Side-chain swaps in a minibinder against inositol-phosphate phosphatase

Target, inositol-phosphate phosphatase: MDMVQLEEEGIGYRDLSKALVLTEIGPKRDPATLKLFLSNMERLLHAKAHGVRVIGSSTLALCHLASGAADAYYQFGLHCWDLAAATVIIREAGGIVMDTSGGPLDLMSCRVVAAGTREMATLIARALQTINYGRDDEK

Starting minibinder: GRGLDYEISMDPDGKALRIRIRRPDRSVEIDLPLSPDDEAINEIVFDEMKEYLEAVFRALADPSPDNLARVRRAAAEGGREFDRRMRELRRRRQ

Predicted structure:
């Protein structure tokens, strides 16, 4: 799905009703952090995502996005090397990577959104509540 | 394909990771900013990032179960080594 096709459908916002979104569970498993992880899945489903799926491998999930088998990816609690790998995979496929704030990718932030278009990535970022894992350059 | 031609390096100023990927029909260069003022952190990040990316590139070229398992192990080993080196750095800075 490309940006031109979305604009021609005439609705624009809340267009997650068709999106298959991939994510991975982060390394912190305390009840408060898991509640935030599950809350983000609920937020995306309320925004009418088609589904939210955990594959078990960020590399495989990013390859699914790169091939067009999914529409978006997000993760909290990944390290700078994971963000670098995500950037390579997704930009090589013509996609976009950004921070979960909607701003430019921050390699040290432990968070990422990726999608085939900037509009999709922005919609995902707006739906998410941040899960704070700190920064790789402040540990 | 197999044998993806890549190079992972630090820029001359030590402030960005460079990833060059050469393909038969094109080459791609990706620059990723690191910490602007912390060379010691950048060295730790570069070392762990390089090891992990090499595992990822091998799996992209050949997505066998063994290569995918190696990506998972590289992430776990990289995480432990990163944590160890960061603890040592913090200890020396106090």
């Amino acid at each position: 799905m490309d940006m031109v096709q979305l604009e021609e459908e005439g609705i624009g916002y809340r267009d997650l009703s068709k999106a298959l979104v991939l994510t991975e569970i982060g390394p912190k498993r305390d009840p408060a952090t898991l509640k935030l992880f599950l809350s983000n899945m609920e937020r995306l489903l309320h925004a009418k995502a088609h589904g939210v799926r955990v594959i078990g491998s960020s590399t495989l999930a990013l390859c699914h996005l790169a091939s067009g088998a999914a529409d978006a990816y997000y993760q909290f609690g990944l390290h700078c090397w994971d963000l670098a790998a995500a950037t390579v995979i997704i930009r090589e496929a013509g996609g976009i990577v950004m921070d979960t704030s909607g701003g430019p990718l921050d390699l040290m932030s432990c968070r990422v959104v990726a999608a085939g278009t900037r509009e999709m990535a922005t919609l995902i970022a707006r739906a998410l509540q941040t899960i704070n894992y700190g920064r790789d350059d402040e540990k | 394909g197999r044998g993806l031609d890549y190079e992972i390096s630090m820029d001359p100023d030590g402030k960005a990771l460079r990833i060059r990927i050469r393909r038969p029909d094109r080459s791609v260069e990706i620059d990723l900013p690191l910490s602007p003022d912390d060379e010691a952190i950048n060295e730790i990040v570069f070392d762990e990032m390089k090891e992990y990316l090499e595992a990822v590139f091998r799996a992209l070229a050949d997505p066998s179960p063994d290569n995918l398992a190696r990506v998972r192990r590289a992430a776990a080993e990289g995480g432990r080594e990163f944590d160890r080196r960061m603890r040592e750095l913090r200890r020396r800075r106090q």

All structures and changes in binding described here come from computation, not from experiment.

The first design carries L34K and ranks lower than the starting binder. The binder's Leu34, in a loop, rests against the target's Met108, whereas lysine finds no steady partner. A charged side chain is probably a poor match for the nonpolar methionine. The starting binder remains the baseline, which is replaced only when a design outranks it.

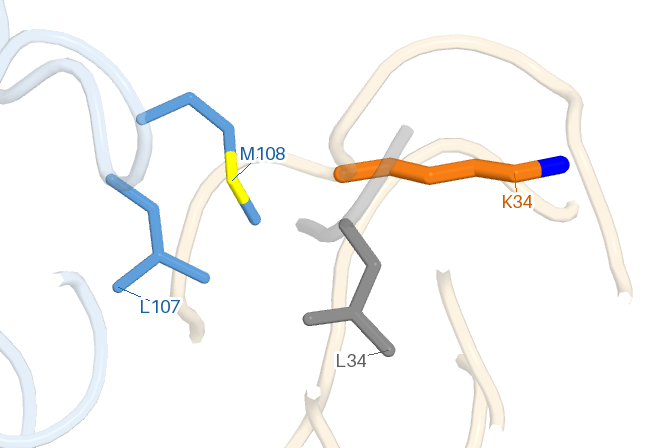
L34K beside the target's Leu107 and Met108, with the old side chain in gray, the new one in orange and target residues in blue. Each close-up shows one of several predicted models, with close polar atoms joined by dashes; the text counts only contacts that most of the models share.

R23Y + M49Y is predicted to destabilize the complex strongly. On the binder's second strand, Tyr23 offers the target's Glu92 a hydrogen bond where arginine formed a salt bridge. In the first helix, Met49 fits among the target's Cys80, Trp81, Ala84 and Leu107, but tyrosine reaches only Trp81. Either the lost charge pairing or the exchange of a flexible chain for a rigid ring could be responsible.

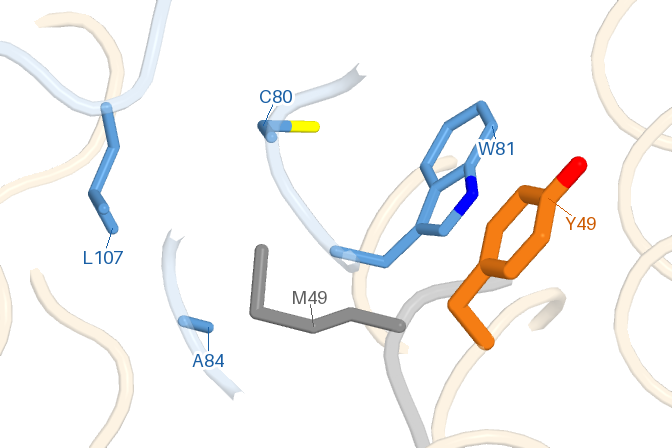
M49Y with the target's Cys80, Trp81, Ala84 and Leu107.

The swap I41F is predicted to be damaging. In the first helix, the binder's Ile41 touches the target's Asp137, and phenylalanine extends this to Met108 and Asp136. However, the binder's Val45 loses Met108 and its Phe82 loses Asp136, suggesting that the ring gains its contacts at their expense.

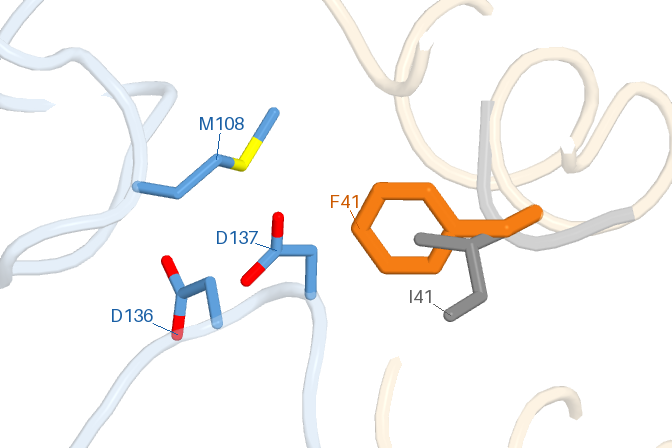
I41F with the target's Met108, Asp136 and Asp137.

With I19L + I41R, the design ranks far lower. In the baseline, the binder's Ile19, on the second strand, meets the target's Val88, and its Ile41 meets Asp137. Arginine might seem a natural partner for that aspartate, but the variant cannot be placed reliably on the target, so no contacts are available to explain the result.

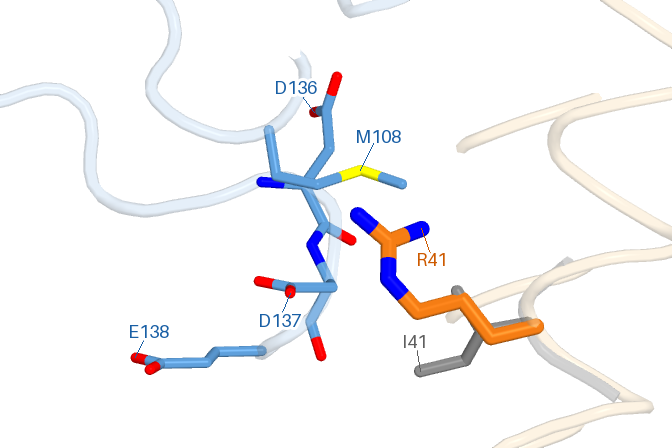
I41R, laid onto the earlier design's pose, with the target's Met108, Asp136, Asp137 and Glu138.

I21T + N42D + L68A is predicted to destabilize the complex. On the second strand, Thr21 keeps isoleucine's contact with the target's Glu92 and adds a hydrogen bond. Position 42, in the first helix, gives up a marginal contact with the target's Met108, and in the second helix Ala68 falls short of the target's Leu60, which leucine reached. Lost nonpolar contact may outweigh the new bond, though the swaps cannot be separated.

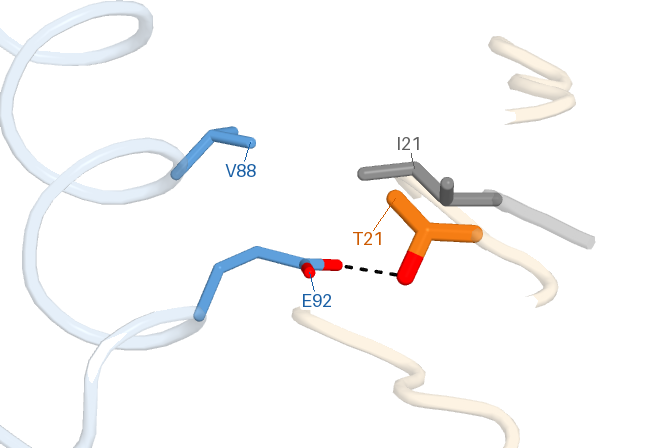
I21T with the target's Val88 and Glu92.

V28T + R72E + F82Y is predicted to be advantageous and becomes the baseline. On the third strand, Thr28 hydrogen-bonds to the target's Glu92, which valine merely touched. In the second helix, Glu72 grazes the target's Ser57, where arginine had no steady partner, and Tyr82 retains the ring contact with Trp81 while bonding to the backbone of Asp136. Elsewhere, the binder's Tyr52 switches its hydrogen bond from the target's Asp82 to Thr59, and the binder's Leu68 loses the target's Leu60. Hydroxyls that find partners with little change in side-chain shape plausibly help, but the gain belongs to the set.

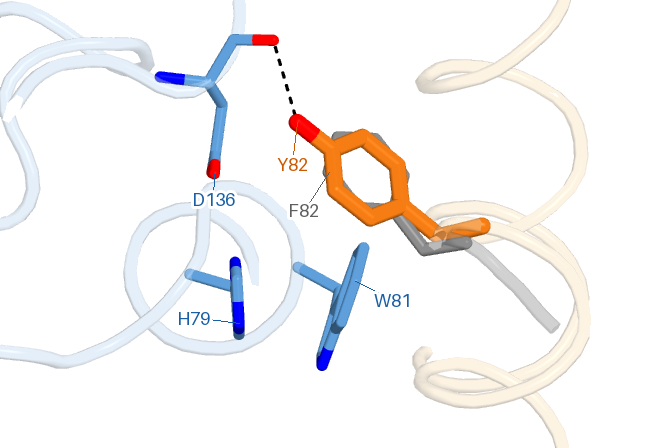
F82Y with the target's His79, Trp81 and Asp136.

E72L ranks lower than this new baseline. Both glutamate and leucine only brush the target's Ser57, so the contacts do not account for the difference. A polar side chain may simply be better suited to a position near a serine hydroxyl.

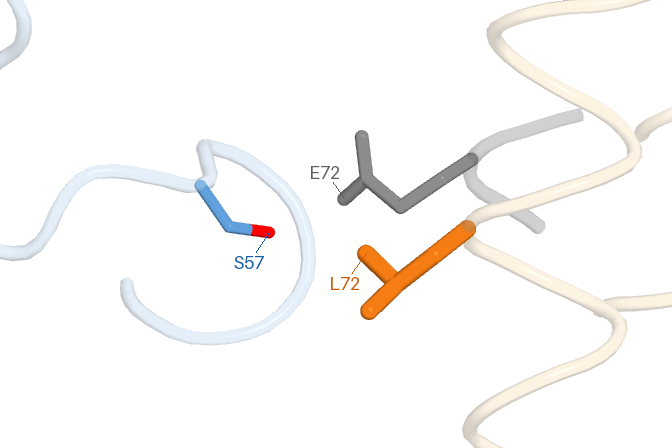
E72L with the target's Ser57.

A large predicted loss of stability follows I19S + L32F. On the third strand, Phe32 keeps leucine's contacts with the target's Thr87 and Leu107 and adds Ala84 and Val88. The small, polar Ser19, however, scarcely reaches Val88, which isoleucine covered. The loss could reflect a gap left by serine, crowding by the ring, or both.

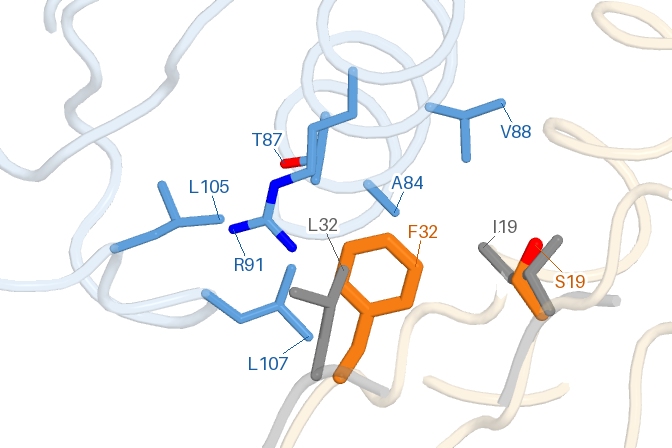
I19S + L32F with the target's Ala84, Thr87, Val88, Arg91, Leu105 and Leu107.

T28H + L34R is predicted to be severely damaging. The binder's His28 preserves threonine's hydrogen bond to the target's Glu92, but Arg34 abandons Met108 and only skims Asp137. The binder's Glu48 also loses the target's Trp81. The parallel with L34K points toward the charge at position 34, although histidine may contribute.

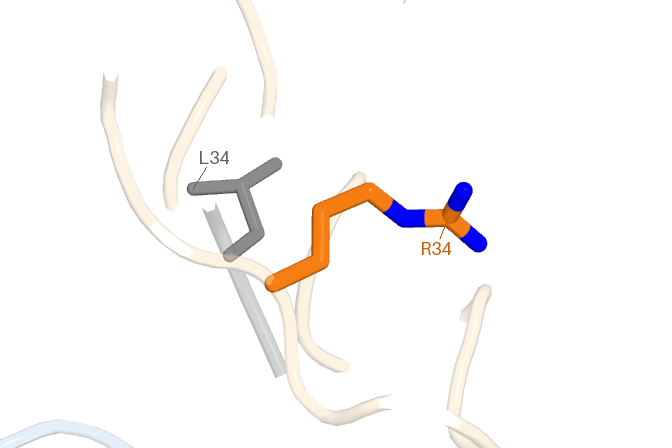
L34R, with the old binder laid onto the new pose and no target residue close enough to be drawn.

L68F is predicted to stabilize the complex and is carried forward. The baseline's Leu68 has no steady contact with the target, whereas phenylalanine lies against its Thr59, Leu60 and Cys63. The longer, broader side chain appears to span a gap from the binder's second helix to this largely nonpolar helical surface. With no other swap present, the gain can be assigned to this one.

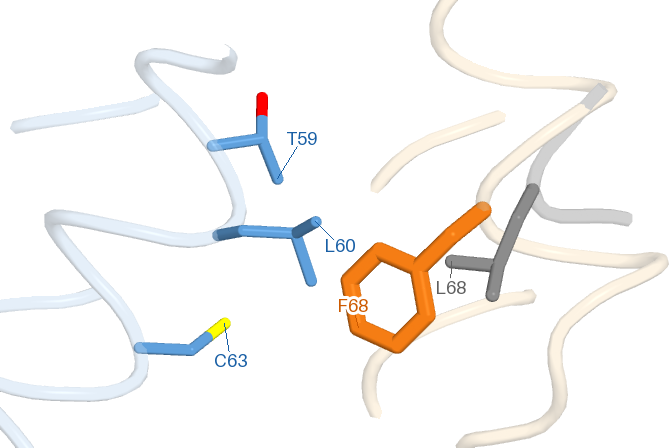
L68F with the target's Thr59, Leu60 and Cys63.

The design carrying I21N ranks lower. Asparagine does not maintain isoleucine's contact with the target's Glu92, and the binder's Arg23 and Arg26 lose their salt bridge and backbone hydrogen bond, respectively, to that residue. The binder's Tyr6 gains contacts with Val88 and Glu92, apparently without compensating. Isoleucine may help position the polar groups around the glutamate.

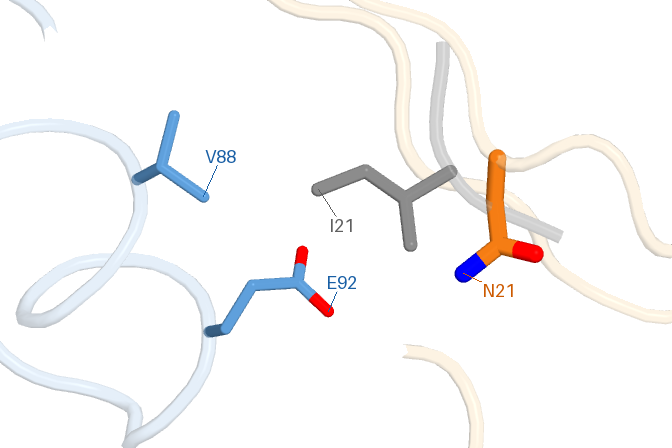
I21N with the target's Val88 and Glu92.

R23V + L34Y + E72D is predicted to destabilize the complex greatly. The binder's Val23 cannot form arginine's salt bridge with the target's Glu92. Glu72, which in the current baseline hydrogen-bonds to the target's Ser57, gives way to a shorter aspartate with no steady partner. Tyr34 keeps the target's Met108 and adds Leu107, while the binder's Leu17 loses Leu107. The broken polar links are a plausible cause, but the tyrosine cannot be excluded.

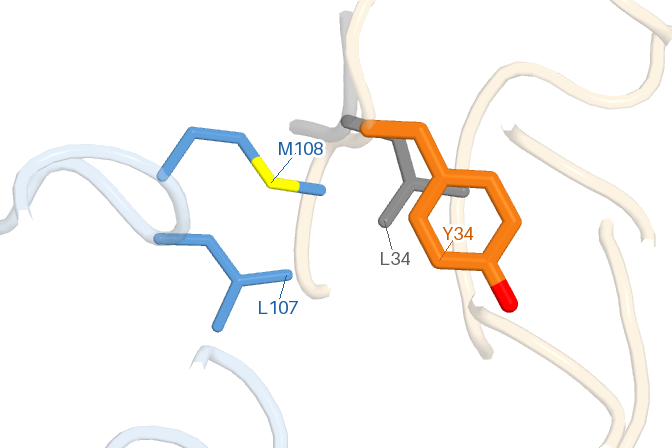
L34Y with the target's Leu107 and Met108.

G78V + D83K, both in the second helix, ranks higher and becomes the baseline. The binder's Gly78 hardly reaches the target's Trp81, whereas valine supplies a nonpolar side chain that sits against it. Position 83 has no steady target contact as either aspartate or lysine. The binder also gains hydrogen bonds from its Glu29 backbone to the target's Arg91 and from its Arg90 to the Glu138 backbone. Better cover of the tryptophan is the most direct explanation, though the charge reversal could act indirectly.

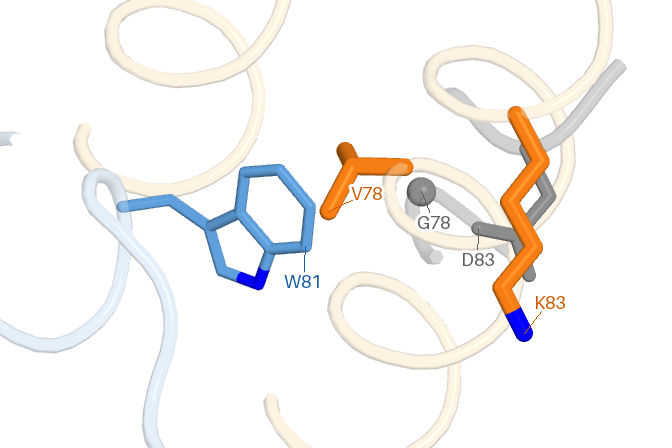
G78V + D83K with the target's Trp81.

The combination I21N + L32M + V45R ranks much lower. The binder's Asn21 now hydrogen-bonds to the target's Glu92, yet the Arg23 salt bridge again disappears. Met32 trades the target's Leu105 for Ala84, and Arg45, in the first helix, trades Cys80 for Asp137 with no salt bridge. I21N already ranks lower alone, and placing a charge near the target's Cys80 and Met108 may add to the cost.

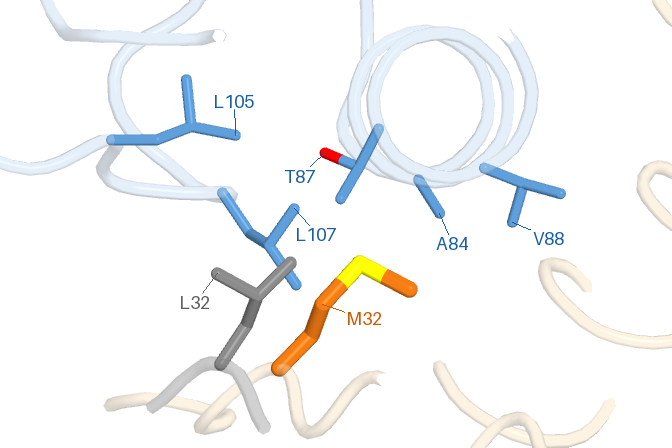
L32M with the target's Ala84, Thr87, Val88, Leu105 and Leu107.

L34S alone is predicted to be highly damaging. Serine loses the target's Met108, while the binder's Leu17 and Leu32 lose the target's Leu107 and Leu105, respectively. Serine is uncharged, so charge cannot be the whole explanation at position 34. Leucine's nonpolar shape seems to matter, perhaps by supporting its neighbors as well.

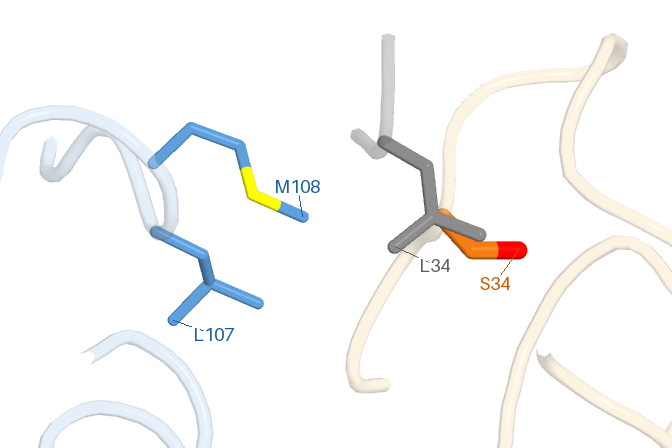
L34S with the target's Leu107 and Met108.

For T28R + L53F, the prediction is a strongly destabilized complex. The binder's Arg28 turns the hydrogen bond with the target's Glu92 into a salt bridge, and Phe53, in the first helix, adds Val88 to leucine's contacts with Ala84 and Ala85. Meanwhile, the binder's Leu17, Glu29 and Ile30 lose the target's Leu107, Arg91 and Thr87, respectively. One or both larger side chains may push the strands out of place.

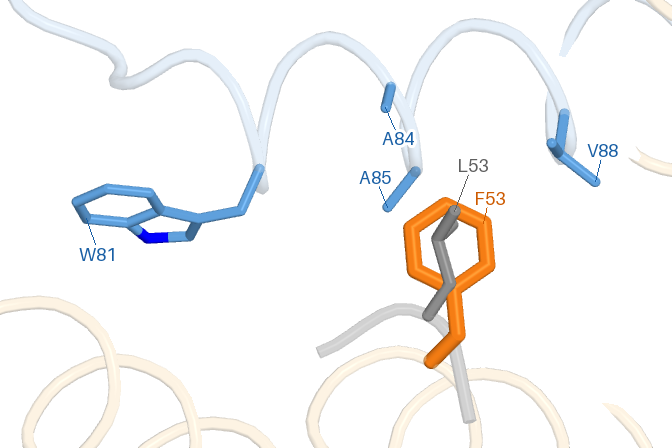
L53F with the target's Trp81, Ala84, Ala85 and Val88.

Y52W ranks far below the baseline. In the first helix, both rings contact the target's Trp81 and Ala85, but tryptophan replaces tyrosine's hydrogen bond to Thr59 with one to the Trp81 backbone. The binder's Leu17, Glu29 and Leu32 also lose contacts. The site probably suits tyrosine's narrower ring and terminal hydroxyl better than a bulky indole.

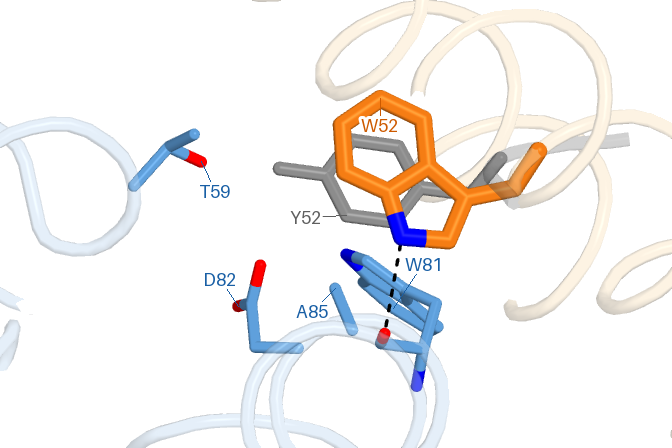
Y52W with the target's Thr59, Trp81, Asp82 and Ala85.

The best design overall carries V28T + L68F + R72E + G78V + F82Y + D83K. It ranks far higher than the starting binder, and its interface is predicted with confidence.

Final minibinder: GRGLDYEISMDPDGKALRIRIRRPDRSTEIDLPLSPDDEAINEIVFDEMKEYLEAVFRALADPSPDNFARVERAAAEVGREYKRRMRELRRRRQ

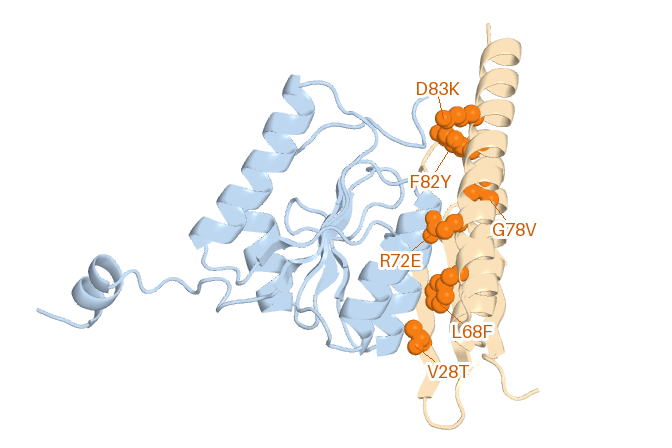
The whole final complex, with the target in pale blue, the binder in pale orange and side chains that differ from the start as orange spheres.

The predictions favor a binder that covers the target's helical surface from Cys80 to Ile89, and the loop bearing Leu105, Leu107 and Met108, with closely fitting nonpolar side chains. The binder's Ile19, Leu32, Val45, Met49 and Leu53 fill this role, although they are varied only in combinations. Single swaps support leucine at 34 against the target's Met108, isoleucine at 21 and 41, tyrosine at 52, and phenylalanine at 68 against the target's Thr59, Leu60 and Cys63. Val78 and Tyr82, both gained alongside other swaps, help enclose the target's Trp81.

Around this core, the favored design offers polar partners: Arg23, Arg26 and Thr28 for the target's Glu92, Glu72 for Ser57, and the Tyr82 hydroxyl for the Asp136 backbone. The predictions argue against charged or small polar residues at binder position 34, asparagine at 21, leucine at 72, and bulkier rings at 41 and 52. Added bulk is favored where it appears to fill a gap, but not where existing contacts are lost in exchange.